# Designing a minibinder against an HPt domain-containing protein

The target is an HPt domain-containing protein from Pseudomonadota.

Target sequence: MIDWKRVEELRTEIGSDGFAEVADMFLEEAEVAVLALTNATRADEVEAQLHSLKGSALNLGLTDLAGICQAGERLAAAGSSIDPTGIATIYQASRARLLAGIATGSAA

Starting design: NIQDAMTPERRRELLDLFRILLRRGRSEYVSKAIKYARPYIADPDAFLEQARALAAGDDDAIERIRRRQ

A model of the two together, with the target as the first chain:
Amino acid sequence: MIDWKRVEELRTEIGSDGFAEVADMFLEEAEVAVLALTNATRADEVEAQLHSLKGSALNLGLTDLAGICQAGERLAAAGSSIDPTGIATIYQASRARLLAGIATGSAA
Amino acid sequence: NIQDAMTPERRRELLDLFRILLRRGRSEYVSKAIKYARPYIADPDAFLEQARALAAGDDDAIERIRRRQ
């Protein structure tokens, strides 16, 4: 699920001309964090990457991704294992929905 | 609502935005975002300095990972 009100707020902050580029920057940062999660072995590293990924997700209105990151932060803080593959799956689905909505909603 | 009152989550959102823009060399977007975010920021120069420090910390972390390989 995408919070399109947040997406519009980001567009106002940056300006319509720069919005797509800045959204892509956040998506690239999120993708790096997802990759780092799949390689992480320590709980504090996992927690830090989930915290970073949650921040990117919130900026882009990716509420499903932000929610699973927050749950993962809690698991990592409690010393429990997290599911990086599940998070990567939600990231890819969220990315696809955001990009499709931007392409459809923006009169490029 | 337009005062310098910022939840920790809002502050993080803005810092992440500025951090990425600075790391990517897109300071023109930082200038736009500061205008919009000014009701939430009492001292834009201090805020930018924090964002630059965070961006620099990311670069250091990335280099450490590369060197460990």
């Amino acid at each position: 699920m995408i919070d399109w009100k947040r997406v519009e707020e980001l567009r106002t902050e940056i300006g319509s001309d720069g919005f797509a580029e800045v959204a892509d920057m956040f998506l690239e940062e999120a993708e790096v964090a997802v990759l780092a999660l799949t390689n992480a072995t320590r709980a504090d590293e996992v927690e830090a990457q989930l915290h970073s990924l949650k921040g990117s997700a919130l900026n882009l209105g990716l509420t499903d991704l932000a929610g699973i990151c927050q749950a993962g932060e809690r698991l990592a803080a409690a010393g429990s294992s997290i599911d990086p593959t599940g998070i990567a799956t939600i990231y890819q689905a969220s990315r696809a929905r955001l990009l499709a909505g931007i392409a459809t909603g923006s009169a490029a | 609502n337009i005062q310098d009152a910022m939840t920790p989550e809002r502050r993080r959102e803005l810092l992440d935005l500025f951090r990425i823009l600075l790391r990517r060399g897109r300071s023109e977007y930082v200038s736009k975002a500061i205008k919009y975010a000014r009701p939430y920021i009492a001292d834009p120069d201090a805020f930018l300095e924090q964002a630059r420090a965070l961006a620099a910390g990311d670069d250091d972390a990335i280099e450490r990972i590369r060197r460990r390989q």

All structures and binding outcomes here are computed predictions, not measurements.

## Trial 1: R23K, R24K, R26Q

Looking at R23K, R24K and R26Q, the predicted binding verdict is strongly unfavorable, and the variant cannot be placed reliably on the target. In the starting design, these arginines form salt bridges with an acidic stretch of target helix: Arg23 with Glu29, Arg24 with Glu28 and Glu29, and Arg26 with Glu21. Lysine keeps the charge but offers fewer hydrogen bonds, and glutamine is neutral, so together they probably weaken this network. The starting design remains the working design.

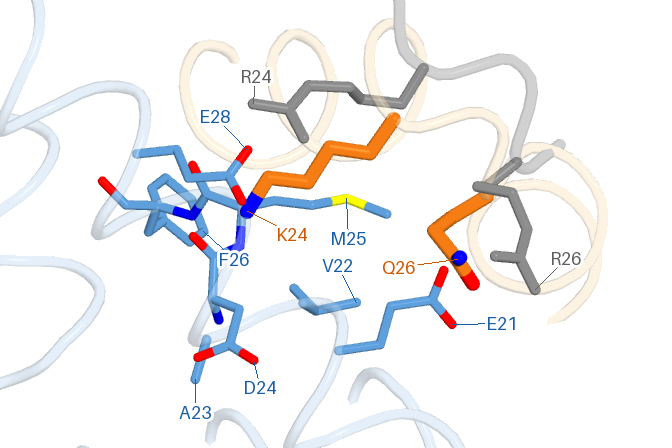
R24K and R26Q overlaid on the earlier pose near target Glu21, Met25 and Glu28, with old side chains gray, new ones orange and target residues blue. The close-ups each come from a single predicted structure, whose polar contacts are dashed; the text follows the consensus of the predictions, so the two can differ.

## Trial 2: R12K, L17A

The R12K and L17A variant is predicted to bind far worse, with no dependable bound structure, and is dropped. Binder Arg12 hydrogen-bonds to target His51 and rests against it, while binder Leu17 fills a hydrophobic patch formed by target Leu10, Ile14 and Phe26. Alanine would likely leave a cavity there, though the lysine may also contribute.

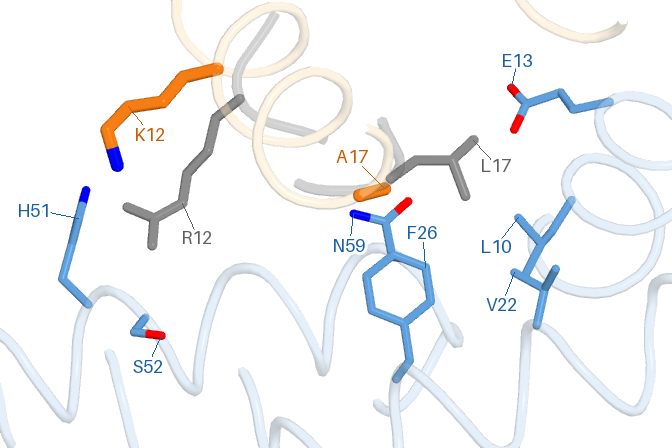
L17A and R12K overlaid on the earlier pose, with target Leu10, Phe26 and His51.

## Trial 3: I20F, R24S

With I20F and R24S, the binder is expected to hold the target much less firmly, and its position becomes uncertain. Binder Ile20 sits against target Met25, Phe26 and Glu29, where a rigid aromatic ring may not fit. Serine at 24 is too short to cover target Met25 and cannot form salt bridges. Neither substitution is kept.

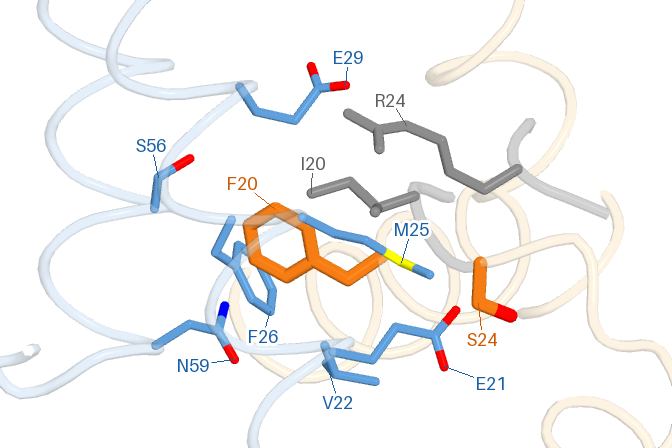
I20F and R24S overlaid on the earlier pose, with target Met25, Phe26 and Glu29.

## Trial 4: K32R, Y36R

The predicted outcome for K32R and Y36R, compared with the working design, is a gain. On the binder's second helix, Lys32 only leans against target Ile14, whereas Arg32 hydrogen-bonds to that residue's backbone and forms a salt bridge with target Asp17. Arg36 keeps the tyrosine's contacts with target Thr12 and Glu13 but loses the one with Glu9. The new polar bonds and the extra positive charge near an acidic surface are plausible causes. Both substitutions enter the working design.

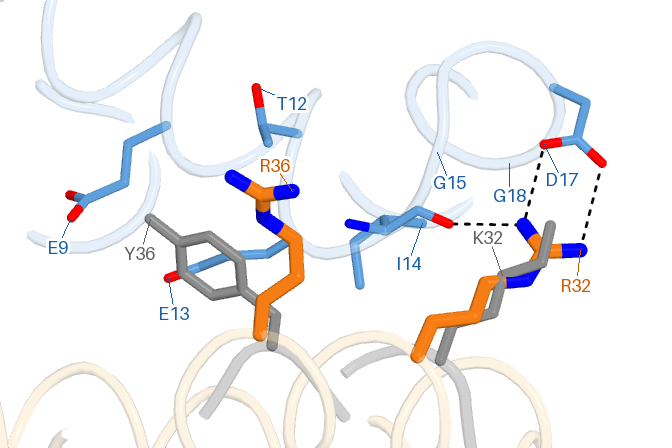
K32R and Y36R beside target Thr12, Glu13, Ile14 and Asp17.

## Trial 5: I20L, Y29F, R36M

For I20L, Y29F and R36M, the predicted verdict is neutral. Binder Leu20 meets the same target residues as isoleucine. Phe29 still covers target Ile14, Gly18 and Val22 but lacks the tyrosine's hydrogen bond to Glu21, and Met36 touches target Glu13 but no longer Thr12. That hydrogen bond therefore seems dispensable, and the working design stays as it is.

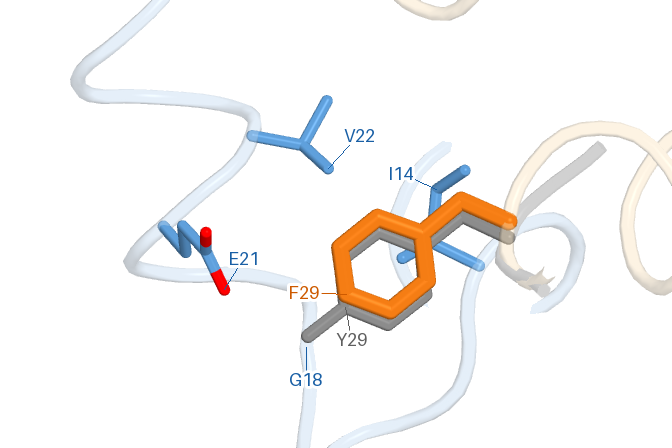
Y29F with target Ile14, Gly18, Glu21 and Val22.

## Trial 6: R24E, Y29R

The R24E and Y29R variant is predicted to bind much worse, and no trustworthy complex emerges. Glutamate at binder position 24 would face target Glu28 and Glu29, turning attraction into repulsion. Arginine at 29 would bring a charge to the largely nonpolar surface of target Ile14, Gly18 and Val22. Either could be responsible, and both are discarded.

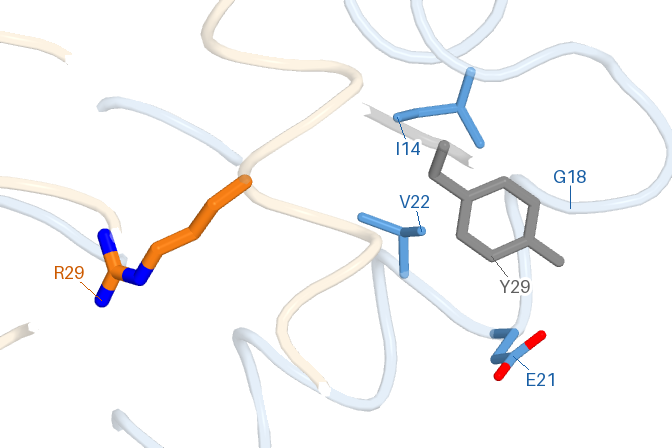
Y29R overlaid on the earlier pose, with target Ile14, Gly18, Glu21 and Val22.

## Trial 7: I20Q, R36L

With I20Q and R36L, the modelled hold on the target is far weaker, and the binder finds no clear placement. Glutamine would put a polar amide against target Met25 and Phe26, while leucine removes the charge beside target Thr12 and Glu13. Since the variant with methionine at 36 holds up, position 20 is the likelier cause. The pair is not kept.

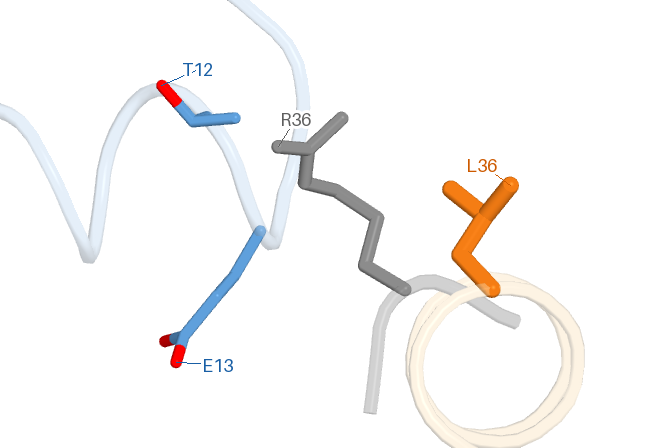
R36L overlaid on the earlier pose, with target Thr12 and Glu13.

## Trial 8: Y29L, A33K

Against the working design, the predicted outcome for Y29L and A33K is a large loss, without a reliable binding geometry. Binder Ala33 lies close enough to target Glu13 for a hydrogen bond between their backbones, so a long lysine may crowd the site despite its complementary charge. Leucine at 29 also offers target Ile14 and Val22 less surface than tyrosine, but this trial cannot separate the two effects. Both are set aside.

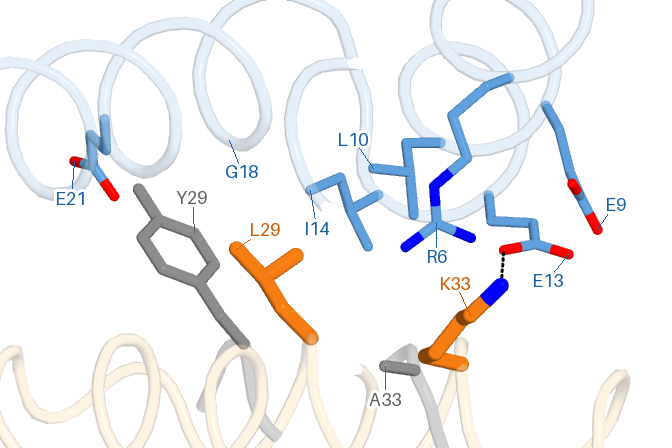
Y29L and A33K near target Glu9, Glu13, Ile14 and Glu21.

## Trial 9: I20E, R24Q

Looking at I20E and R24Q, the computed binding verdict is very unfavorable, with the binder's location left unresolved. Glutamate at 20 would press a negative charge against target Met25 and Phe26, next to the acidic Glu29. Glutamine at 24 gives up the salt bridges to target Glu28 and Glu29. Both plausibly hurt, and neither is carried forward.

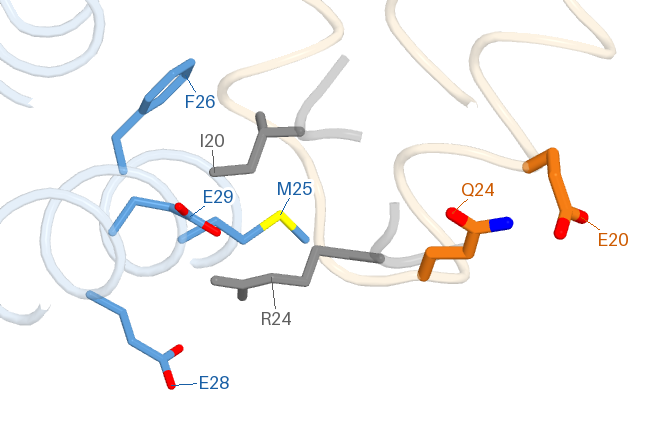
R24Q and I20E overlaid on the earlier pose, with target Met25, Phe26, Glu28 and Glu29.

## Trial 10: L14Q, I41L

The L14Q and I41L variant is predicted to bind better. Binder Leu14 only grazes target Glu13, whereas the amide of Gln14 hydrogen-bonds to it. Position 41, in a loop, makes no lasting target contact with either side chain, so the glutamine is the more likely source of the gain.

Nearby contacts also change hands. Binder Arg19 gains a salt bridge to target Glu29 as Arg24 loses its own, and binder Leu21 takes over from Leu17 against target Ile14. Both substitutions join the working design.

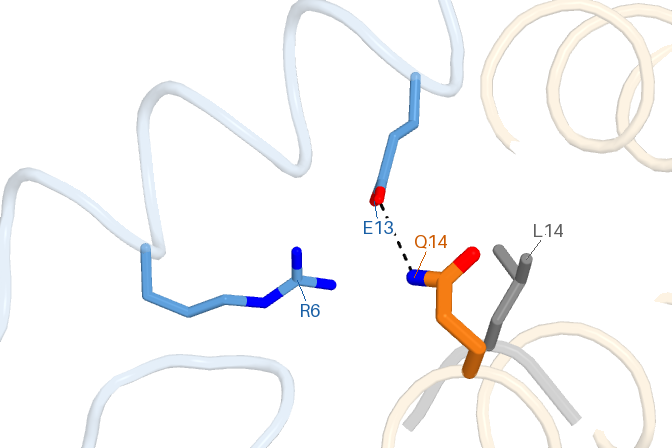
L14Q with target Arg6 and Glu13.

## Trial 11: E13I, S31A, D60E

With E13I, S31A and D60E, the binder is expected to hold the target more firmly. On the binder's first helix, Ile13 keeps the glutamate's contact with target Leu58 and its backbone hydrogen bond to Asn59, and now also nestles against Asn59. A hydrophobic side chain probably suits Leu58 better than an acid does.

Binder Glu9 also comes to rest on target Leu58, and binder Arg12 settles against target His51, hydrogen-bonding to its backbone. Positions 31 and 60 stay off the target, though they could act through the fold. All three substitutions are carried forward.

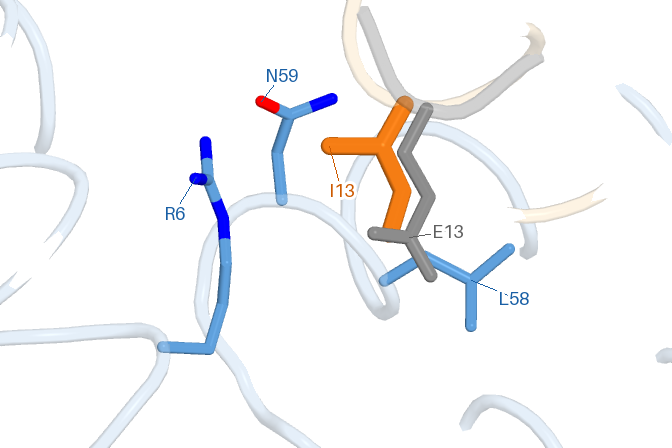
E13I with target Arg6, Leu58 and Asn59.

## Trial 12: R12I, A33V

The predicted outcome for R12I and A33V, relative to the working design, is a loss. Binder Ile12 gives up the arginine's hold on target His51 and merely brushes Lys54, Gly55 and Leu58. Val33 makes fuller contact with target Glu13, and binder Asp16 gains contacts with target Gly55 and Ser56, but binder Ile13 loses its packing against target Asn59 and Leu17 loses target Glu13. The missing His51 anchor is a reasonable explanation, although the larger valine may also shift the binder. Neither is kept.

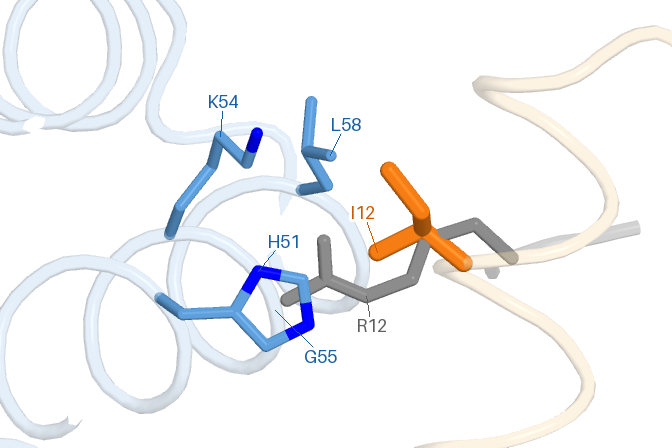
R12I with target His51, Lys54, Gly55 and Leu58.

## Trial 13: E28D, I62V

For E28D and I62V, the predicted binding verdict is neutral. Both shorten a binder side chain while keeping its character, and neither has a steady contact with the target. Binder Arg24 and Tyr29 pick up contacts with target Met25, to no evident benefit. The working design is unchanged.

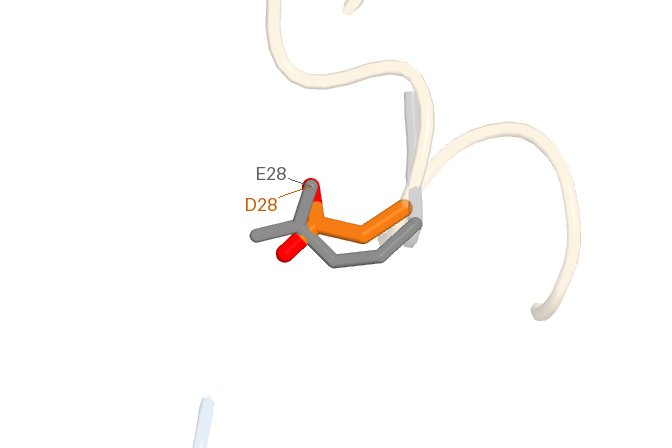
E28D, with no target residue close enough to be drawn.

## Trial 14: R19Q, R36N

The R19Q and R36N variant is predicted to bind worse and is dropped. Binder Gln19 loses the salt bridge to target Glu29, and Asn36 touches target Glu13 but not Thr12. However, binder Arg23 and Arg24 step in at Glu29, and Met36 also misses Thr12 in a neutral variant, so the contacts explain little. Removing positive charge from both sites may simply weaken attraction to this acidic face.

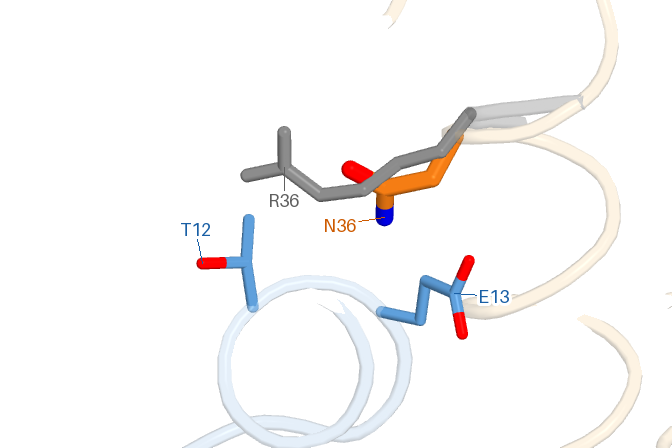
R36N with target Thr12 and Glu13.

## Trial 15: A5P, Q50E, I65V

With A5P, Q50E and I65V, the binder is expected to hold the target about as firmly. The substitutions lie in its opening loop, third helix and fourth helix, and none engages the target before or after. They are not adopted.

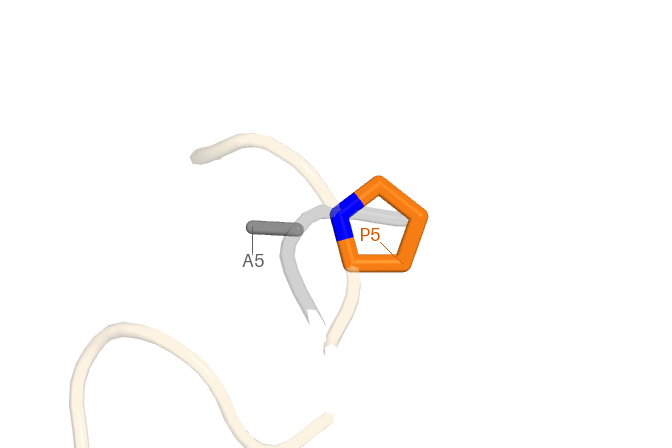
A5P, with no target residue near enough to show.

## Trial 16: R10Q, Y29L, I65V

Compared with the working design, the predicted outcome for R10Q, Y29L and I65V is a loss. Binder Arg10 forms salt bridges with target Glu9 and Glu13, despite the like charge of target Arg6 nearby, and Gln10 keeps no stable contact. Leu29 only skims the tyrosine's site, and binder Leu21 loses target Ile14 and Val22. With Val65 away from the interface, suspicion falls on the other two substitutions. None is kept.

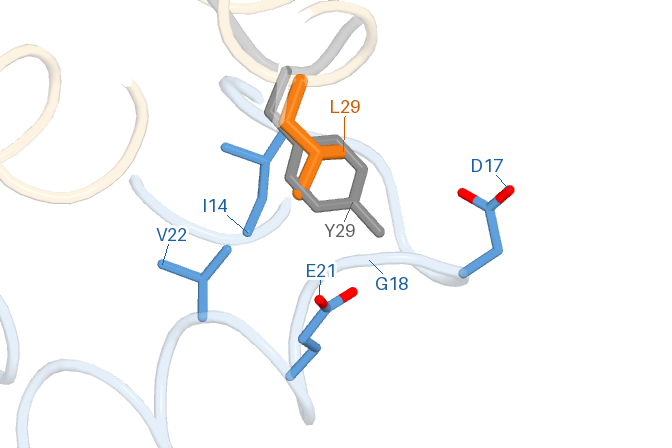
Y29L with target Ile14, Gly18, Glu21 and Val22.

## Trial 17: R10Q, I13E, R32I

Looking at R10Q, I13E and R32I, the predicted verdict is unfavorable. Binder Gln10 again forfeits the salt bridges. Binder Glu13 keeps the backbone hydrogen bond to target Asn59, but loses the packing against Leu58 and Asn59 and sits near the like-charged target Glu9. Ile32 touches target Ile14 without the arginine's bonds to that backbone and to Asp17. Each change could contribute, and the working design stands.

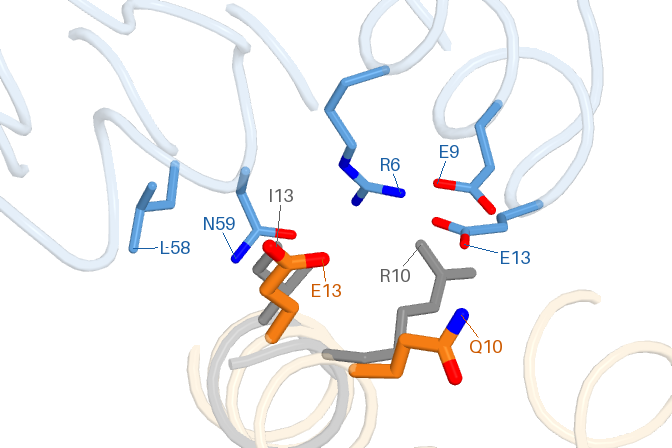
I13E and R10Q with target Arg6, Glu9, Glu13, Leu58 and Asn59.

## Trial 18: T7S, I65V

The T7S and I65V variant is predicted to bind about the same. Each substitution trims a methyl group from a binder residue with no steady target contact, one in the opening loop and one in the fourth helix. Neither is taken up.

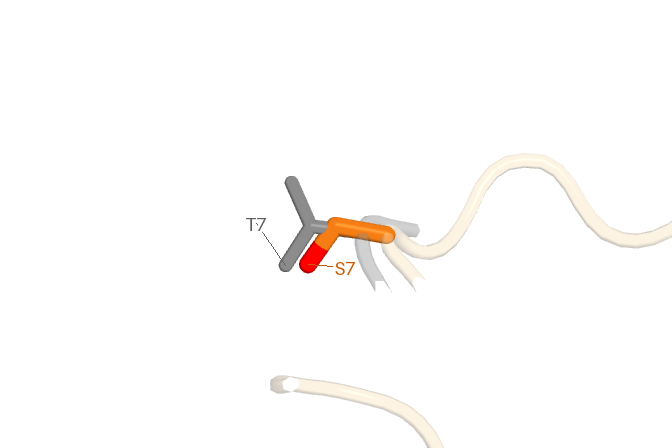
T7S, with no target residue within drawing range.

## Trial 19: Y29L, Q50E

With Y29L and Q50E, the modelled hold on the target is about as firm, so the working design is retained. Binder Leu29 loses the hydrogen bond to target Glu21 and only lightly meets Ile14, Glu21 and Val22, while Glu50 stays off the interface. Binder Leu21 again loses target Ile14 and Val22, but Arg32 gains packing against target Ile14, and Arg26 against target Glu21.

Leucine thus appears tolerable at 29. This points to R10Q as the main cost in trial 16 and, less securely because the working design has since changed, to A33K in trial 8.

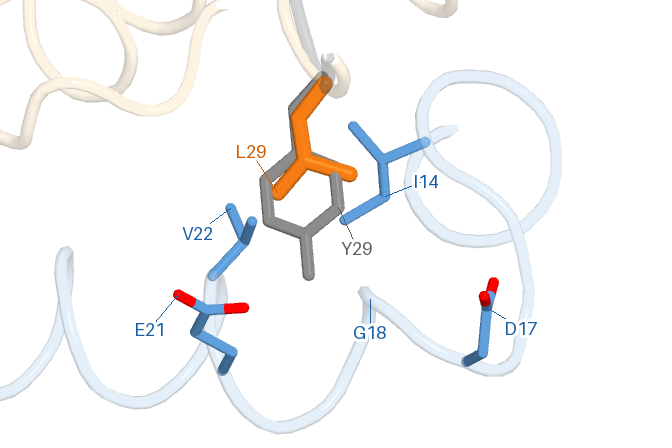
Y29L beside target Ile14, Asp17, Glu21 and Val22.

## The resulting design

The best design comes from trial 11 and carries E13I, L14Q, S31A, K32R, Y36R, I41L and D60E. It is predicted to bind far better than the starting design, with a confidently modelled interface.

Final design: NIQDAMTPERRRIQLDLFRILLRRGRSEYVARAIKRARPYLADPDAFLEQARALAAGDDEAIERIRRRQ

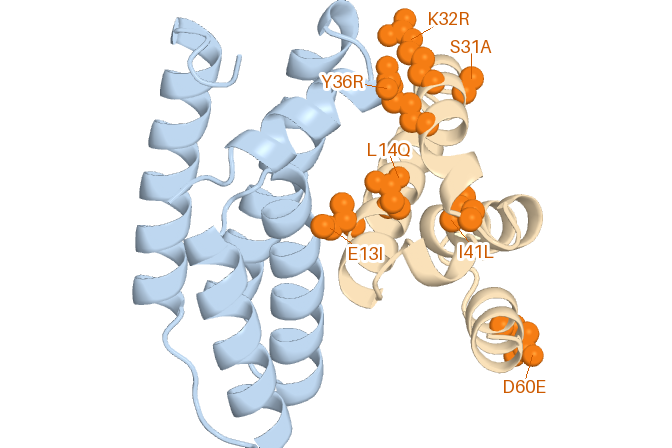
The whole final complex, with the target pale blue, the binder pale orange and side chains that differ from the start as orange spheres.

## What this target wants from a binder

The predictions favor a hydrophobic center ringed by arginines, although every trial combines substitutions, so individual roles are inferred. In the center, binder Leu17, Ile20 and Leu21 cover target Leu10, Ile14, Val22, Met25 and Phe26, and binder Ile13 meets target Leu58. Position 20 accepts isoleucine or leucine. Position 29 accepts tyrosine, phenylalanine or leucine, suggesting that nonpolar contact matters more there than the hydroxyl.

Around the rim, the favored arrangement pairs binder Arg10 with target Glu9 and Glu13, Arg19 with Glu29, Arg24 with Glu28, Arg26 with Glu21, and Arg32 with Asp17. Binder Arg12 anchors at target His51, and Gln14 hydrogen-bonds to target Glu13. Binder position 36 takes arginine and appears to tolerate methionine.

The predictions disfavor variants that strip away these arginines, put acids at binder positions 13, 20 or 24, shrink Leu17, make position 20 polar or aromatic, put arginine at 29, or enlarge Ala33. Substitutions confined to positions away from the interface make little predicted difference.